Antibody mutations at the surface of a Methanobrevibacter PadR-family regulator

The surface this antibody Fv covers on its target, a PadR-family transcriptional regulator from Methanobrevibacter, runs across helices and loops onto neighbouring strands. It is rich in lysines, with serines and exposed aromatic rings among them. All structures here are computed, as is every gain or loss in binding, and none has been checked by experiment.

The target sequence is: MSDEIDNDFSDTEYVNHIMNKENKTIVNGFTHLLILWFLSKEDLHGYALMKRLNEFFSPQIECGFVKKVSSSKIYPILSDMEEYKIIEGEWKVQSSKNIKVYHLTNRGELILEDISKKIQYVYSIKNPLWQEFFQDIFKGSNGK

The starting antibody is: VH: EVQLVESGGGLIQPGGSLRLSCAASGLTIRDSHMSWVRQAPGKGLEWVSVIYDPFDIHYADSVKGRFTISRDNSKNTLYLQMNSLRAEDTAVYYCARLGRGFLSWGQGTLVTVSS VL: DIQMTQSPSSLSASVGDRVTITCQASQDVDDDVNWYQQKPGKAPKLLIYDADSLHTGVPSRFSGSGSGTDFTFTISSLQPEDIATYYCQQTDDDIFTFGQGTRLEIK

Predicted structure:
Amino acid sequence: MSDEIDNDFSDTEYVNHIMNKENKTIVNGFTHLLILWFLSKEDLHGYALMKRLNEFFSPQIECGFVKKVSSSKIYPILSDMEEYKIIEGEWKVQSSKNIKVYHLTNRGELILEDISKKIQYVYSIKNPLWQEFFQDIFKGSNGK
Amino acid sequence: EVQLVESGGGLIQPGGSLRLSCAASGLTIRDSHMSWVRQAPGKGLEWVSVIYDPFDIHYADSVKGRFTISRDNSKNTLYLQMNSLRAEDTAVYYCARLGRGFLSWGQGTLVTVSS
Amino acid sequence: DIQMTQSPSSLSASVGDRVTITCQASQDVDDDVNWYQQKPGKAPKLLIYDADSLHTGVPSRFSGSGSGTDFTFTISSLQPEDIATYYCQQTDDDIFTFGQGTRLEIK
């Protein structure tokens, strides 16, 4: 009979549903970090950022772990980042076309540095429980 | 405050052409992602086209090859050029500003394609 | 193309009732679903974006939930001014498919 799990899922479908939910959350957080990182290296317009994101995720997209980033997904993110003054867009004329080119602001640079330092700290943690977690999840107990 | 005013609708025979305009105030068309959405009389909403920038334009399959979205930044106006019109193109046409959804809408302009 | 199927196509309810409208996508659209209200003779108005986020200025009696393929829109206590047609819309790709709409009437 109806249980509290989303109706009509098989065990395999339930596992896939949960895994996709967790992967989506991670990809969304990574997308903001990646935009900051791409813009720390060069100024880019939105279409170019979308292509860079899809190139970065292409292995995961090809095997179905991650969805391709579309314009409908990236432009709201860029709009939010611009509203919070994390990035800034300037209109430039290129071959008779107007394109909006983004650059990382000072605030954006500081945010990227802060996130990077926090990630590096977590990676360097020597607490045994953390090291066991990294070994089991990221390296696999099976060794291959 | 954002205002979008569509114009250019009317009665046209099948196979004809029509250009819709959407004059904007309270926003800059160049800096905005803009869309056309239509609604046949008594029917639901149907997305038609979106322009993010000159390199990133999309169309519904039902209008691809017949309709062209464009804008004139000097007039702060969005356009929809509609060619080879068909009876099923009869609808109220809205222009809308795209953000986290269609945030601002015009009042719509009626296009009737009939013999 | 991604299809969005709303249920019911119409419903009547009394002021104060809890109203629920569902929308089903033909494939996984994450949480990329919006809800719109359209009153007779007017343009649509955005209520909910990204499945469960309330748009600025929208009353708190409106809410949304769901992810993947199954989405729900709820009015916790129906008011007379909520007479409208309600549409879901997916934004997971650049096609922006709308559901067919749900007409809501007061008994």

Numbering is sequential along each chain. Antibody residues are labelled heavy-chain or light-chain, and unlabelled residues belong to the target. Each design is built on and compared with the reference, the best design so far, which is initially the starting antibody.

The first design combines heavy-chain Asp31Ile/His33Asn/Gly99Tyr with light-chain Asp94Leu, and predicted binding is greatly reduced. In the reference, heavy-chain Asp31 hydrogen-bonds to Trp91, heavy-chain His33 rests against Tyr75, and light-chain Asp94 bonds to the backbone of Ser71 and Ser72. Isoleucine and leucine side chains cannot make such bonds, but the variant cannot be placed reliably on the target, so the cause stays open.

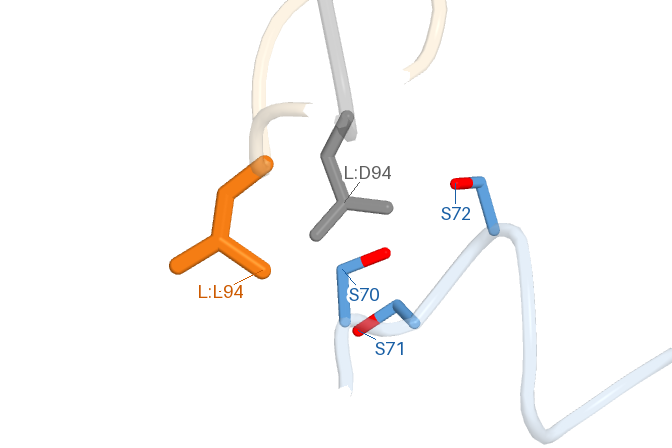
Light-chain Asp94Leu is shown with the old side chain gray, the new one orange, and target Ser70, Ser71 and Ser72 blue. Each close-up shows one of several predicted models, with close polar atoms joined by dashes; a bond that most other predictions lack is treated as absent in the text.

Heavy-chain His33Tyr/Pro54Asp/Phe55Ile with light-chain Ser53Thr is predicted to bind better and becomes the reference. The tyrosine keeps the Tyr75 contact and adds a hydrogen bond to Tyr102. Where proline only grazes the strand at Lys97 and Asn98, aspartate settles against it and bonds backbone to backbone with Asn98, plausibly helped by the amide hydrogen that proline lacks. The isoleucine reaches His45 as well as Lys97 and Ile99. Light-chain position 53 stays off the target, so the heavy-chain mutations probably account for the gain.

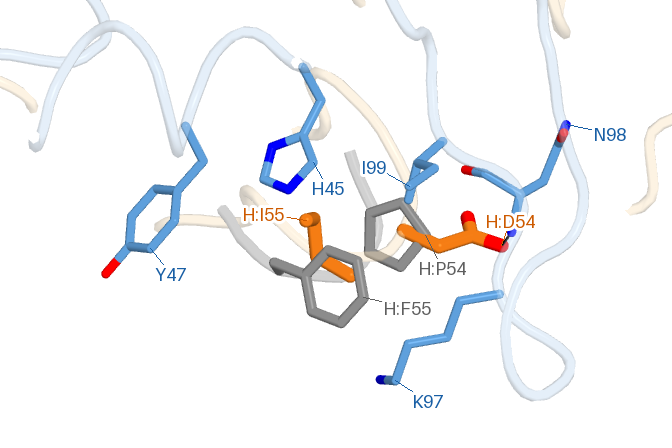
Heavy-chain Phe55Ile/Pro54Asp is shown with target His45, Lys97, Asn98 and Ile99.

With heavy-chain Tyr33His/Asp54Pro/Ile55Phe and light-chain Asp92Tyr, the predicted effect is negative. The three reversions give up the Tyr102 and Asn98 bonds and the His45 contact. Light-chain Tyr92 keeps a backbone bond to Ser70 and leans on Lys67, but cannot replace the aspartate's salt bridges to Lys67 and Lys73. Either set of losses could be responsible.

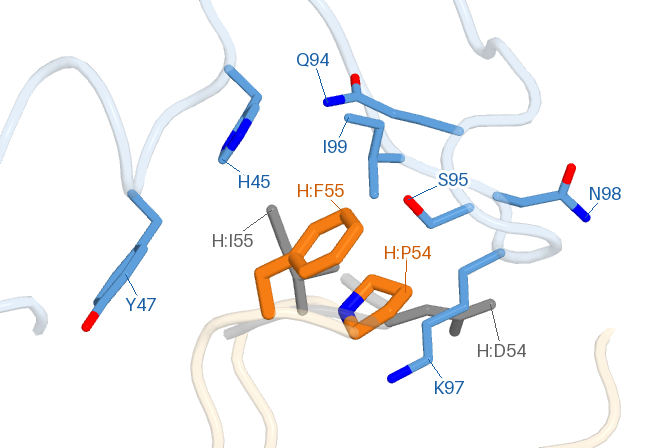
Heavy-chain Ile55Phe/Asp54Pro appears with target His45, Lys97, Asn98 and Ile99.

Heavy-chain Arg30Ser/Tyr52Gln with light-chain Asp31Arg leaves predicted binding essentially unchanged, and the reference stands. The serine still touches Trp91 and adds a backbone bond to Lys100, while the glutamine stays on Tyr75 and trades its Ser71 contact for a hydrogen bond to Tyr102. The light-chain charge reversal removes a salt bridge to Lys24. Gains and losses may be cancelling.

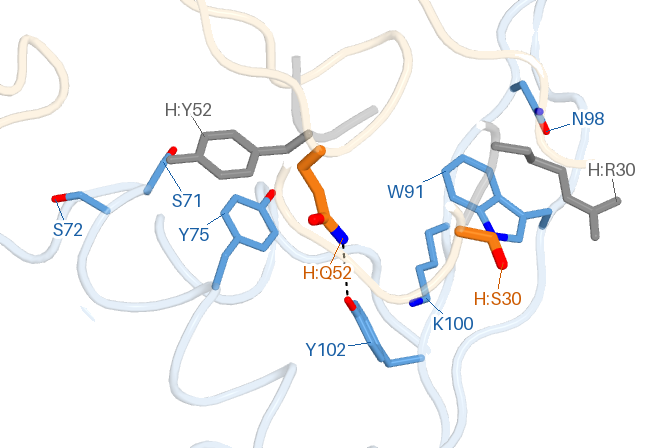
Heavy-chain Tyr52Gln/Arg30Ser is drawn with target Tyr75, Trp91, Lys100 and Tyr102.

Heavy-chain Tyr52Val with light-chain Asp30Tyr/Thr91Gln is predicted to impair binding. Valine touches Tyr75 but no longer reaches Ser71. Light-chain Tyr30 still lies against Lys24 and Lys67, but exchanges salt bridges to Lys67 and Lys73 for a bond to the Lys67 backbone. Light-chain position 91 keeps its backbone bond to Ser72, making the lost ring and charge the likelier causes.

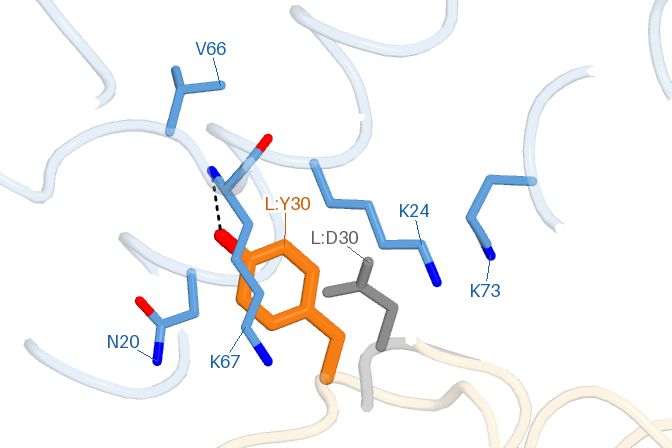
Light-chain Asp30Tyr is shown with target Lys24, Lys67 and Lys73.

Heavy-chain Asp54Gln/Asp56Tyr is predicted to be severely damaging. The glutamine touches Asn98 but loses the hydrogen bonds to its backbone, along with the Lys97 contact. The tyrosine spreads over Tyr47, Met50, Ser71 and Tyr75 without the aspartate's bonds to the latter two, and heavy-chain Asp53 comes away from Trp91 and Ile99. Extra bulk seems a poor substitute for a well-seated, hydrogen-bonded loop.

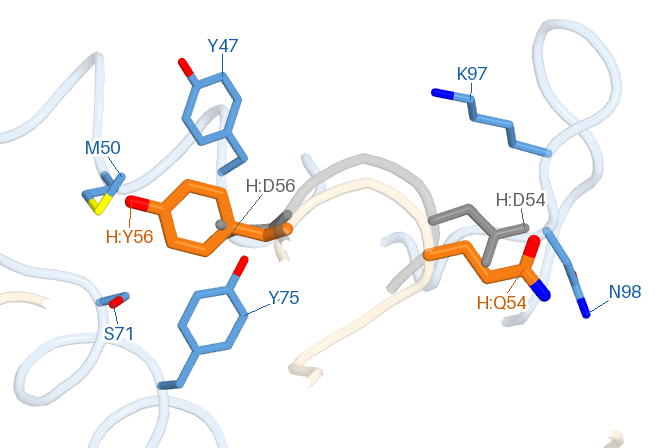
Heavy-chain Asp56Tyr/Asp54Gln appears with target Tyr47, Met50, Ser71, Tyr75 and Asn98.

For heavy-chain Tyr52Pro/Asp53Ile/Asp54Asn with light-chain Thr91His, predicted binding is sharply reduced. In the reference, these consecutive CDR-H2 residues span from Ser71 and Tyr75 across to Trp91 and the Asn98 strand. Proline may distort the loop, but the model finds no dependable binding position, so the new contacts are unknown.

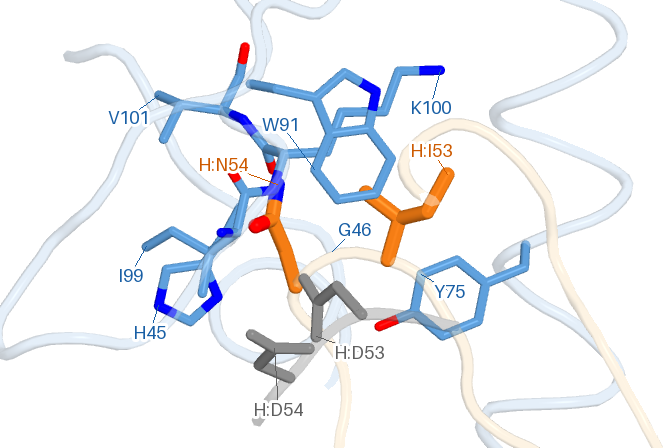
Heavy-chain Asp54Asn/Asp53Ile is laid onto the reference pose, with target Tyr75, Trp91, Ile99 and Lys100.

Heavy-chain Tyr33Leu with light-chain Asp94Tyr is predicted to bind worse. Leucine sits against Tyr75 and Pro76 but has no hydroxyl to offer Tyr102. The light-chain tyrosine merely brushes Ser70, whereas aspartate bonds to the backbone of Ser71 and Ser72. That stretch of backbone probably suits a small hydrogen-bond acceptor better than a large ring.

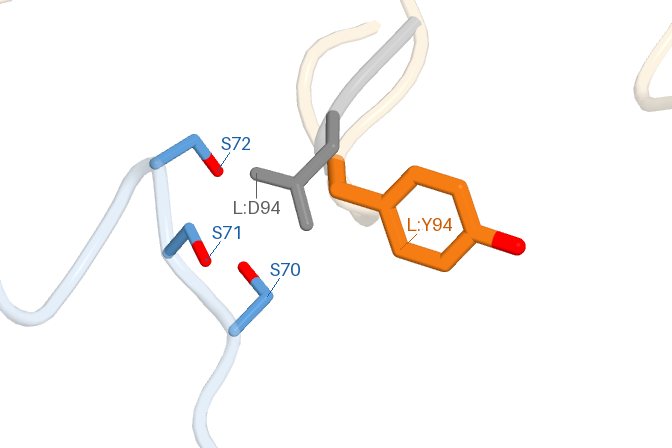
Light-chain Asp94Tyr is drawn with target Ser70, Ser71 and Ser72.

The predicted effect of heavy-chain Asp31Ile/Tyr33Val/Arg100Trp is negative. Isoleucine replaces the hydrogen bond to Trp91 with simple packing, and valine appears too short to reach Tyr75 or Tyr102. Tryptophan makes no lasting contact where arginine lies on Pro76 and pairs with Asp80. All three positions lose a polar interaction, so none can be singled out.

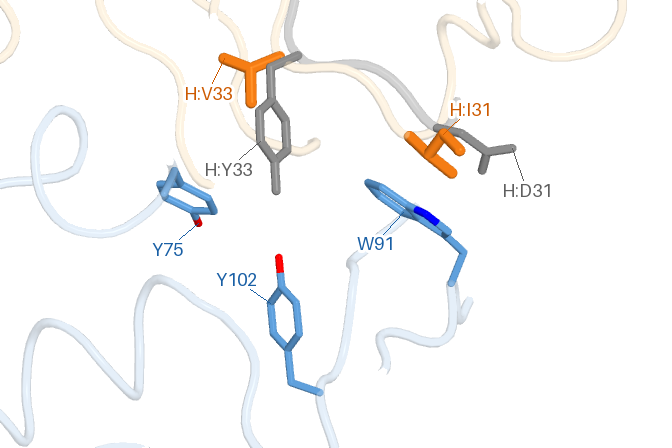
Heavy-chain Tyr33Val/Asp31Ile is shown with target Tyr75, Trp91 and Tyr102.

Light-chain Asp32Tyr/Asp93Ser is predicted to be advantageous, and both mutations are carried forward. The tyrosine gives up a salt bridge to Lys73 but lies against both Lys24 and Lys73, whose long aliphatic stems can suit an aromatic ring. The serine loses a backbone bond to Ser72, while neighbouring light-chain Asp92 gains one to Lys73. In this crowd of aspartates, packing may be worth more than another charge. Heavy-chain Tyr33 now bonds to the Tyr75 backbone.

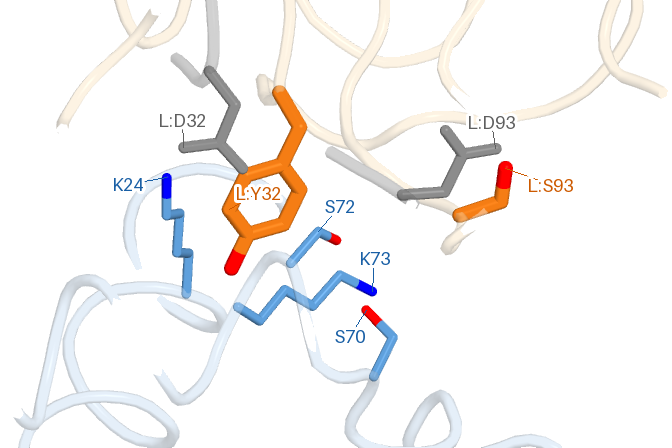
Light-chain Asp32Tyr/Asp93Ser appears with target Lys24, Ser70, Ser72 and Lys73.

Heavy-chain Tyr33Met/Tyr52Ile/Gly99Ile with light-chain Tyr32Glu is predicted to be damaging. Methionine leaves Tyr75 for Ser72 and Pro76. Heavy-chain Ile52 holds on to Ser71 and Tyr75, but nearby heavy-chain Asp54 loses its backbone pairing with Asn98. Heavy-chain Ile99, like glycine, only skims Pro76. Glutamate restores the Lys73 salt bridge at the expense of the lysine packing, which apparently does not make up for the missing rings.

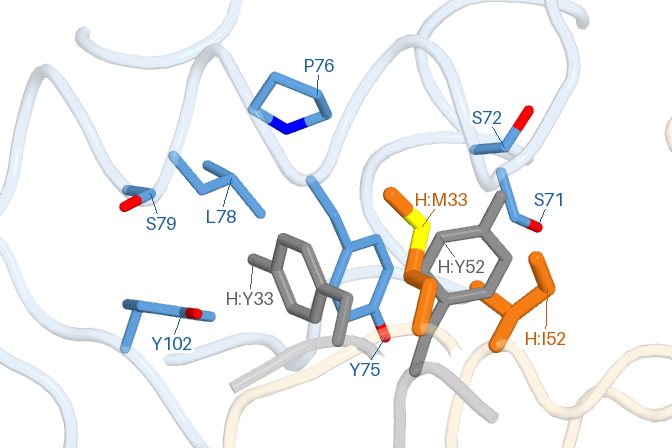
Heavy-chain Tyr33Met/Tyr52Ile is drawn with target Ser71, Ser72, Tyr75 and Pro76.

With heavy-chain Tyr33Phe/Arg100Met and light-chain Tyr32Thr, predicted binding is reduced. Phenylalanine keeps a ring against Tyr75 but, lacking the hydroxyl, loses the bond to its backbone. Methionine cannot pair with Asp80, and threonine leaves Lys24 and scarcely reaches Lys73. Any of these losses could contribute.

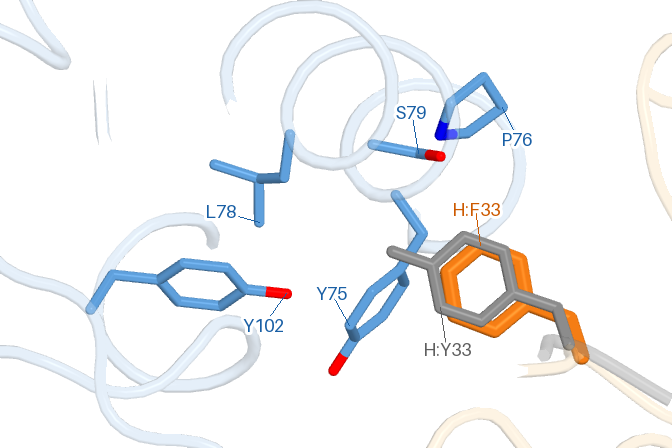
Heavy-chain Tyr33Phe is shown with target Tyr75, Pro76 and Tyr102.

Light-chain Asp31Gly/Asp52Ser is predicted to be tolerated, with no gain to displace the reference. Both aspartates lose salt bridges to Lys21, and light-chain position 31 also loses its bridge to Lys24. These pairs seem to contribute little, as is common for charges that water can readily solvate.

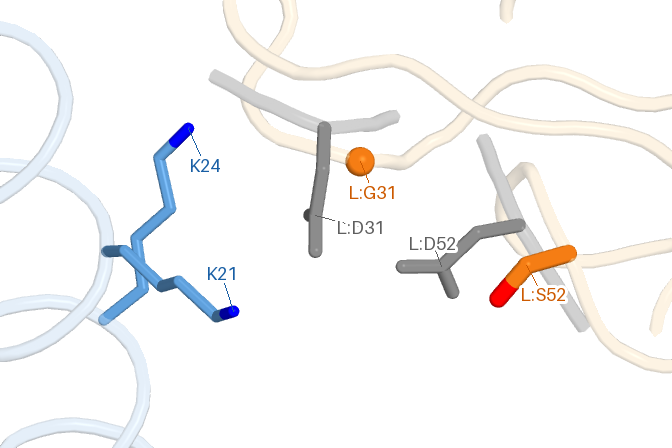
Light-chain Asp31Gly/Asp52Ser appears with target Lys21 and Lys24.

Heavy-chain Tyr52His with light-chain Asp50Glu is predicted to bind worse. Histidine keeps the contacts with Ser71 and Tyr75, and glutamate just grazes Lys24 from a previously unengaged position, so the local contacts do not explain the result. The cost may be indirect, since heavy-chain Tyr33 loses its bond to Tyr75 and light-chain Asp30 its salt bridge to Lys67.

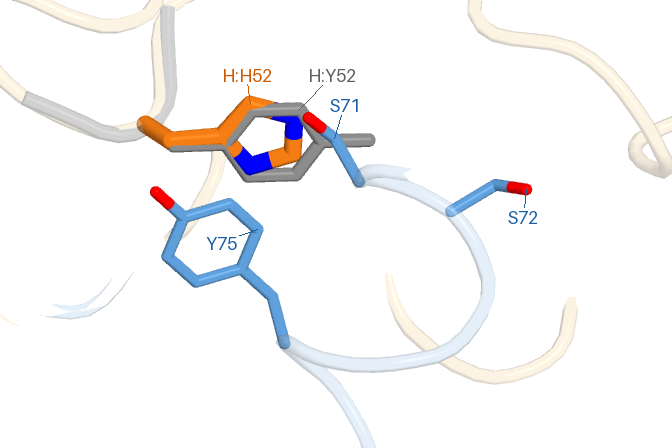
Heavy-chain Tyr52His is drawn with target Ser71, Ser72 and Tyr75.

After light-chain Asp28Asn/Asp52Leu, predicted binding is about the same, and the reference is kept. Light-chain position 28 bonds to Lys67 through its backbone, which asparagine does equally well. Leucine drops the salt bridge to Lys21, again suggesting that this pair is dispensable.

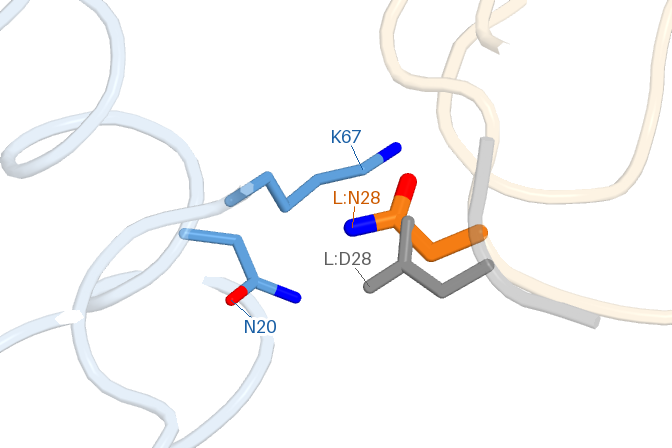
Light-chain Asp28Asn is shown with target Asn20 and Lys67.

Heavy-chain Gly99His/Leu103Tyr with light-chain Asp31Gly is predicted to improve binding and becomes the reference. Histidine rests on Pro76, which glycine hardly reaches, and hydrogen-bonds to Asp80, already the partner of heavy-chain Arg100. Heavy-chain position 103 has no stable target contact before or after, and the light-chain glycine again sheds the bridges to Lys21 and Lys24. The histidine offers the most direct explanation, although it is never tested alone.

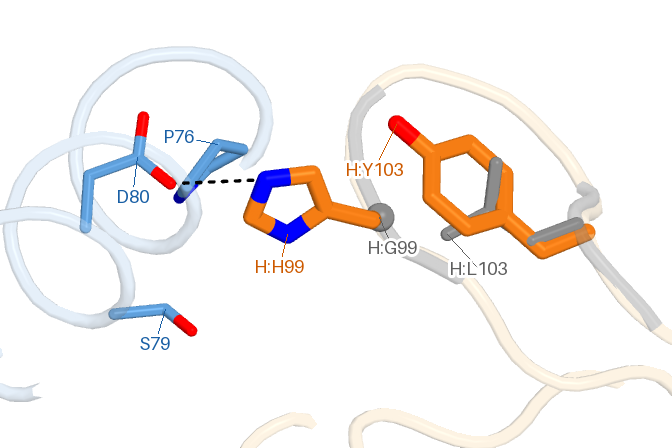
Heavy-chain Gly99His/Leu103Tyr appears with target Pro76, Ser79 and Asp80.

Heavy-chain Asp56Gly with light-chain Gly31Ser/Thr91Lys leaves predicted binding roughly unchanged and is not carried forward. Glycine gives up the Tyr47 contact and the bonds to Ser71 and Tyr75. Its neighbours may compensate, as heavy-chain Ile55 meets Tyr47 and heavy-chain Asp53 engages Ile99 and the Lys100 backbone. The serine stays off the target, and the lysine preserves the backbone bond to Ser72.

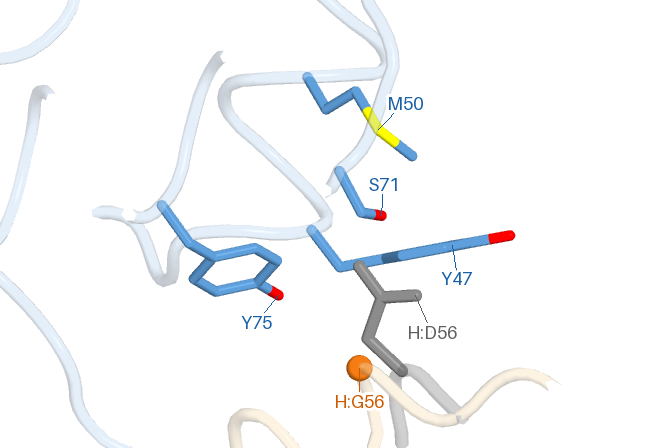
Heavy-chain Asp56Gly is drawn with target Tyr47, Met50, Ser71 and Tyr75.

The best design overall carries heavy-chain His33Tyr/Pro54Asp/Phe55Ile/Gly99His/Leu103Tyr and light-chain Asp31Gly/Asp32Tyr/Ser53Thr/Asp93Ser. It is predicted to bind far better than the starting antibody, with moderate confidence in the modelled interface.

Its sequence is: VH: EVQLVESGGGLIQPGGSLRLSCAASGLTIRDSYMSWVRQAPGKGLEWVSVIYDDIDIHYADSVKGRFTISRDNSKNTLYLQMNSLRAEDTAVYYCARLHRGFYSWGQGTLVTVSS VL: DIQMTQSPSSLSASVGDRVTITCQASQDVDGYVNWYQQKPGKAPKLLIYDADTLHTGVPSRFSGSGSGTDFTFTISSLQPEDIATYYCQQTDSDIFTFGQGTRLEIK

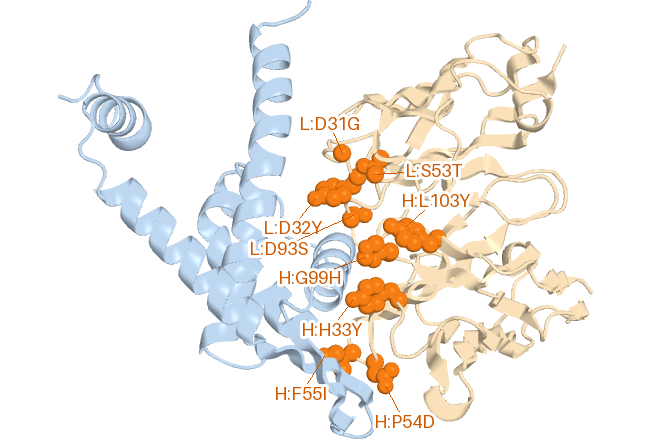
The whole complex is shown with the target pale blue, the antibody pale orange, and side chains that differ from the start as orange spheres.

The predictions favor a heavy chain that grips both the Tyr75 helix and the adjacent strands, though mutations always come in groups and single-position preferences are inferences. Heavy-chain position 33 does best with tyrosine, which offers both a ring and a hydroxyl. Heavy-chain position 52 also suits tyrosine, with glutamine tolerated in one combination. Heavy-chain Asp54 and Ile55 supply hydrogen bonding and branched hydrophobic packing along Lys97 to Ile99, while heavy-chain His99 and Arg100 cover Pro76 and offer Asp80 a hydrogen bond and a positive charge.

On the light chain, the predictions favor an aromatic ring at position 32 against Lys24 and Lys73, an aspartate at 92 for Lys67 and Lys73, and another at 94 for the Ser71 backbone. The charges at light-chain positions 28, 31 and 52 look expendable. The changes to avoid, on these predictions, are proline at heavy-chain 52 or 54, larger side chains at heavy-chain 54 and 56 together, loss of the tyrosine at heavy-chain 33 or light-chain 32, and hydrophobic or aromatic replacements for heavy-chain Arg100 or light-chain Asp30, Asp92 and Asp94.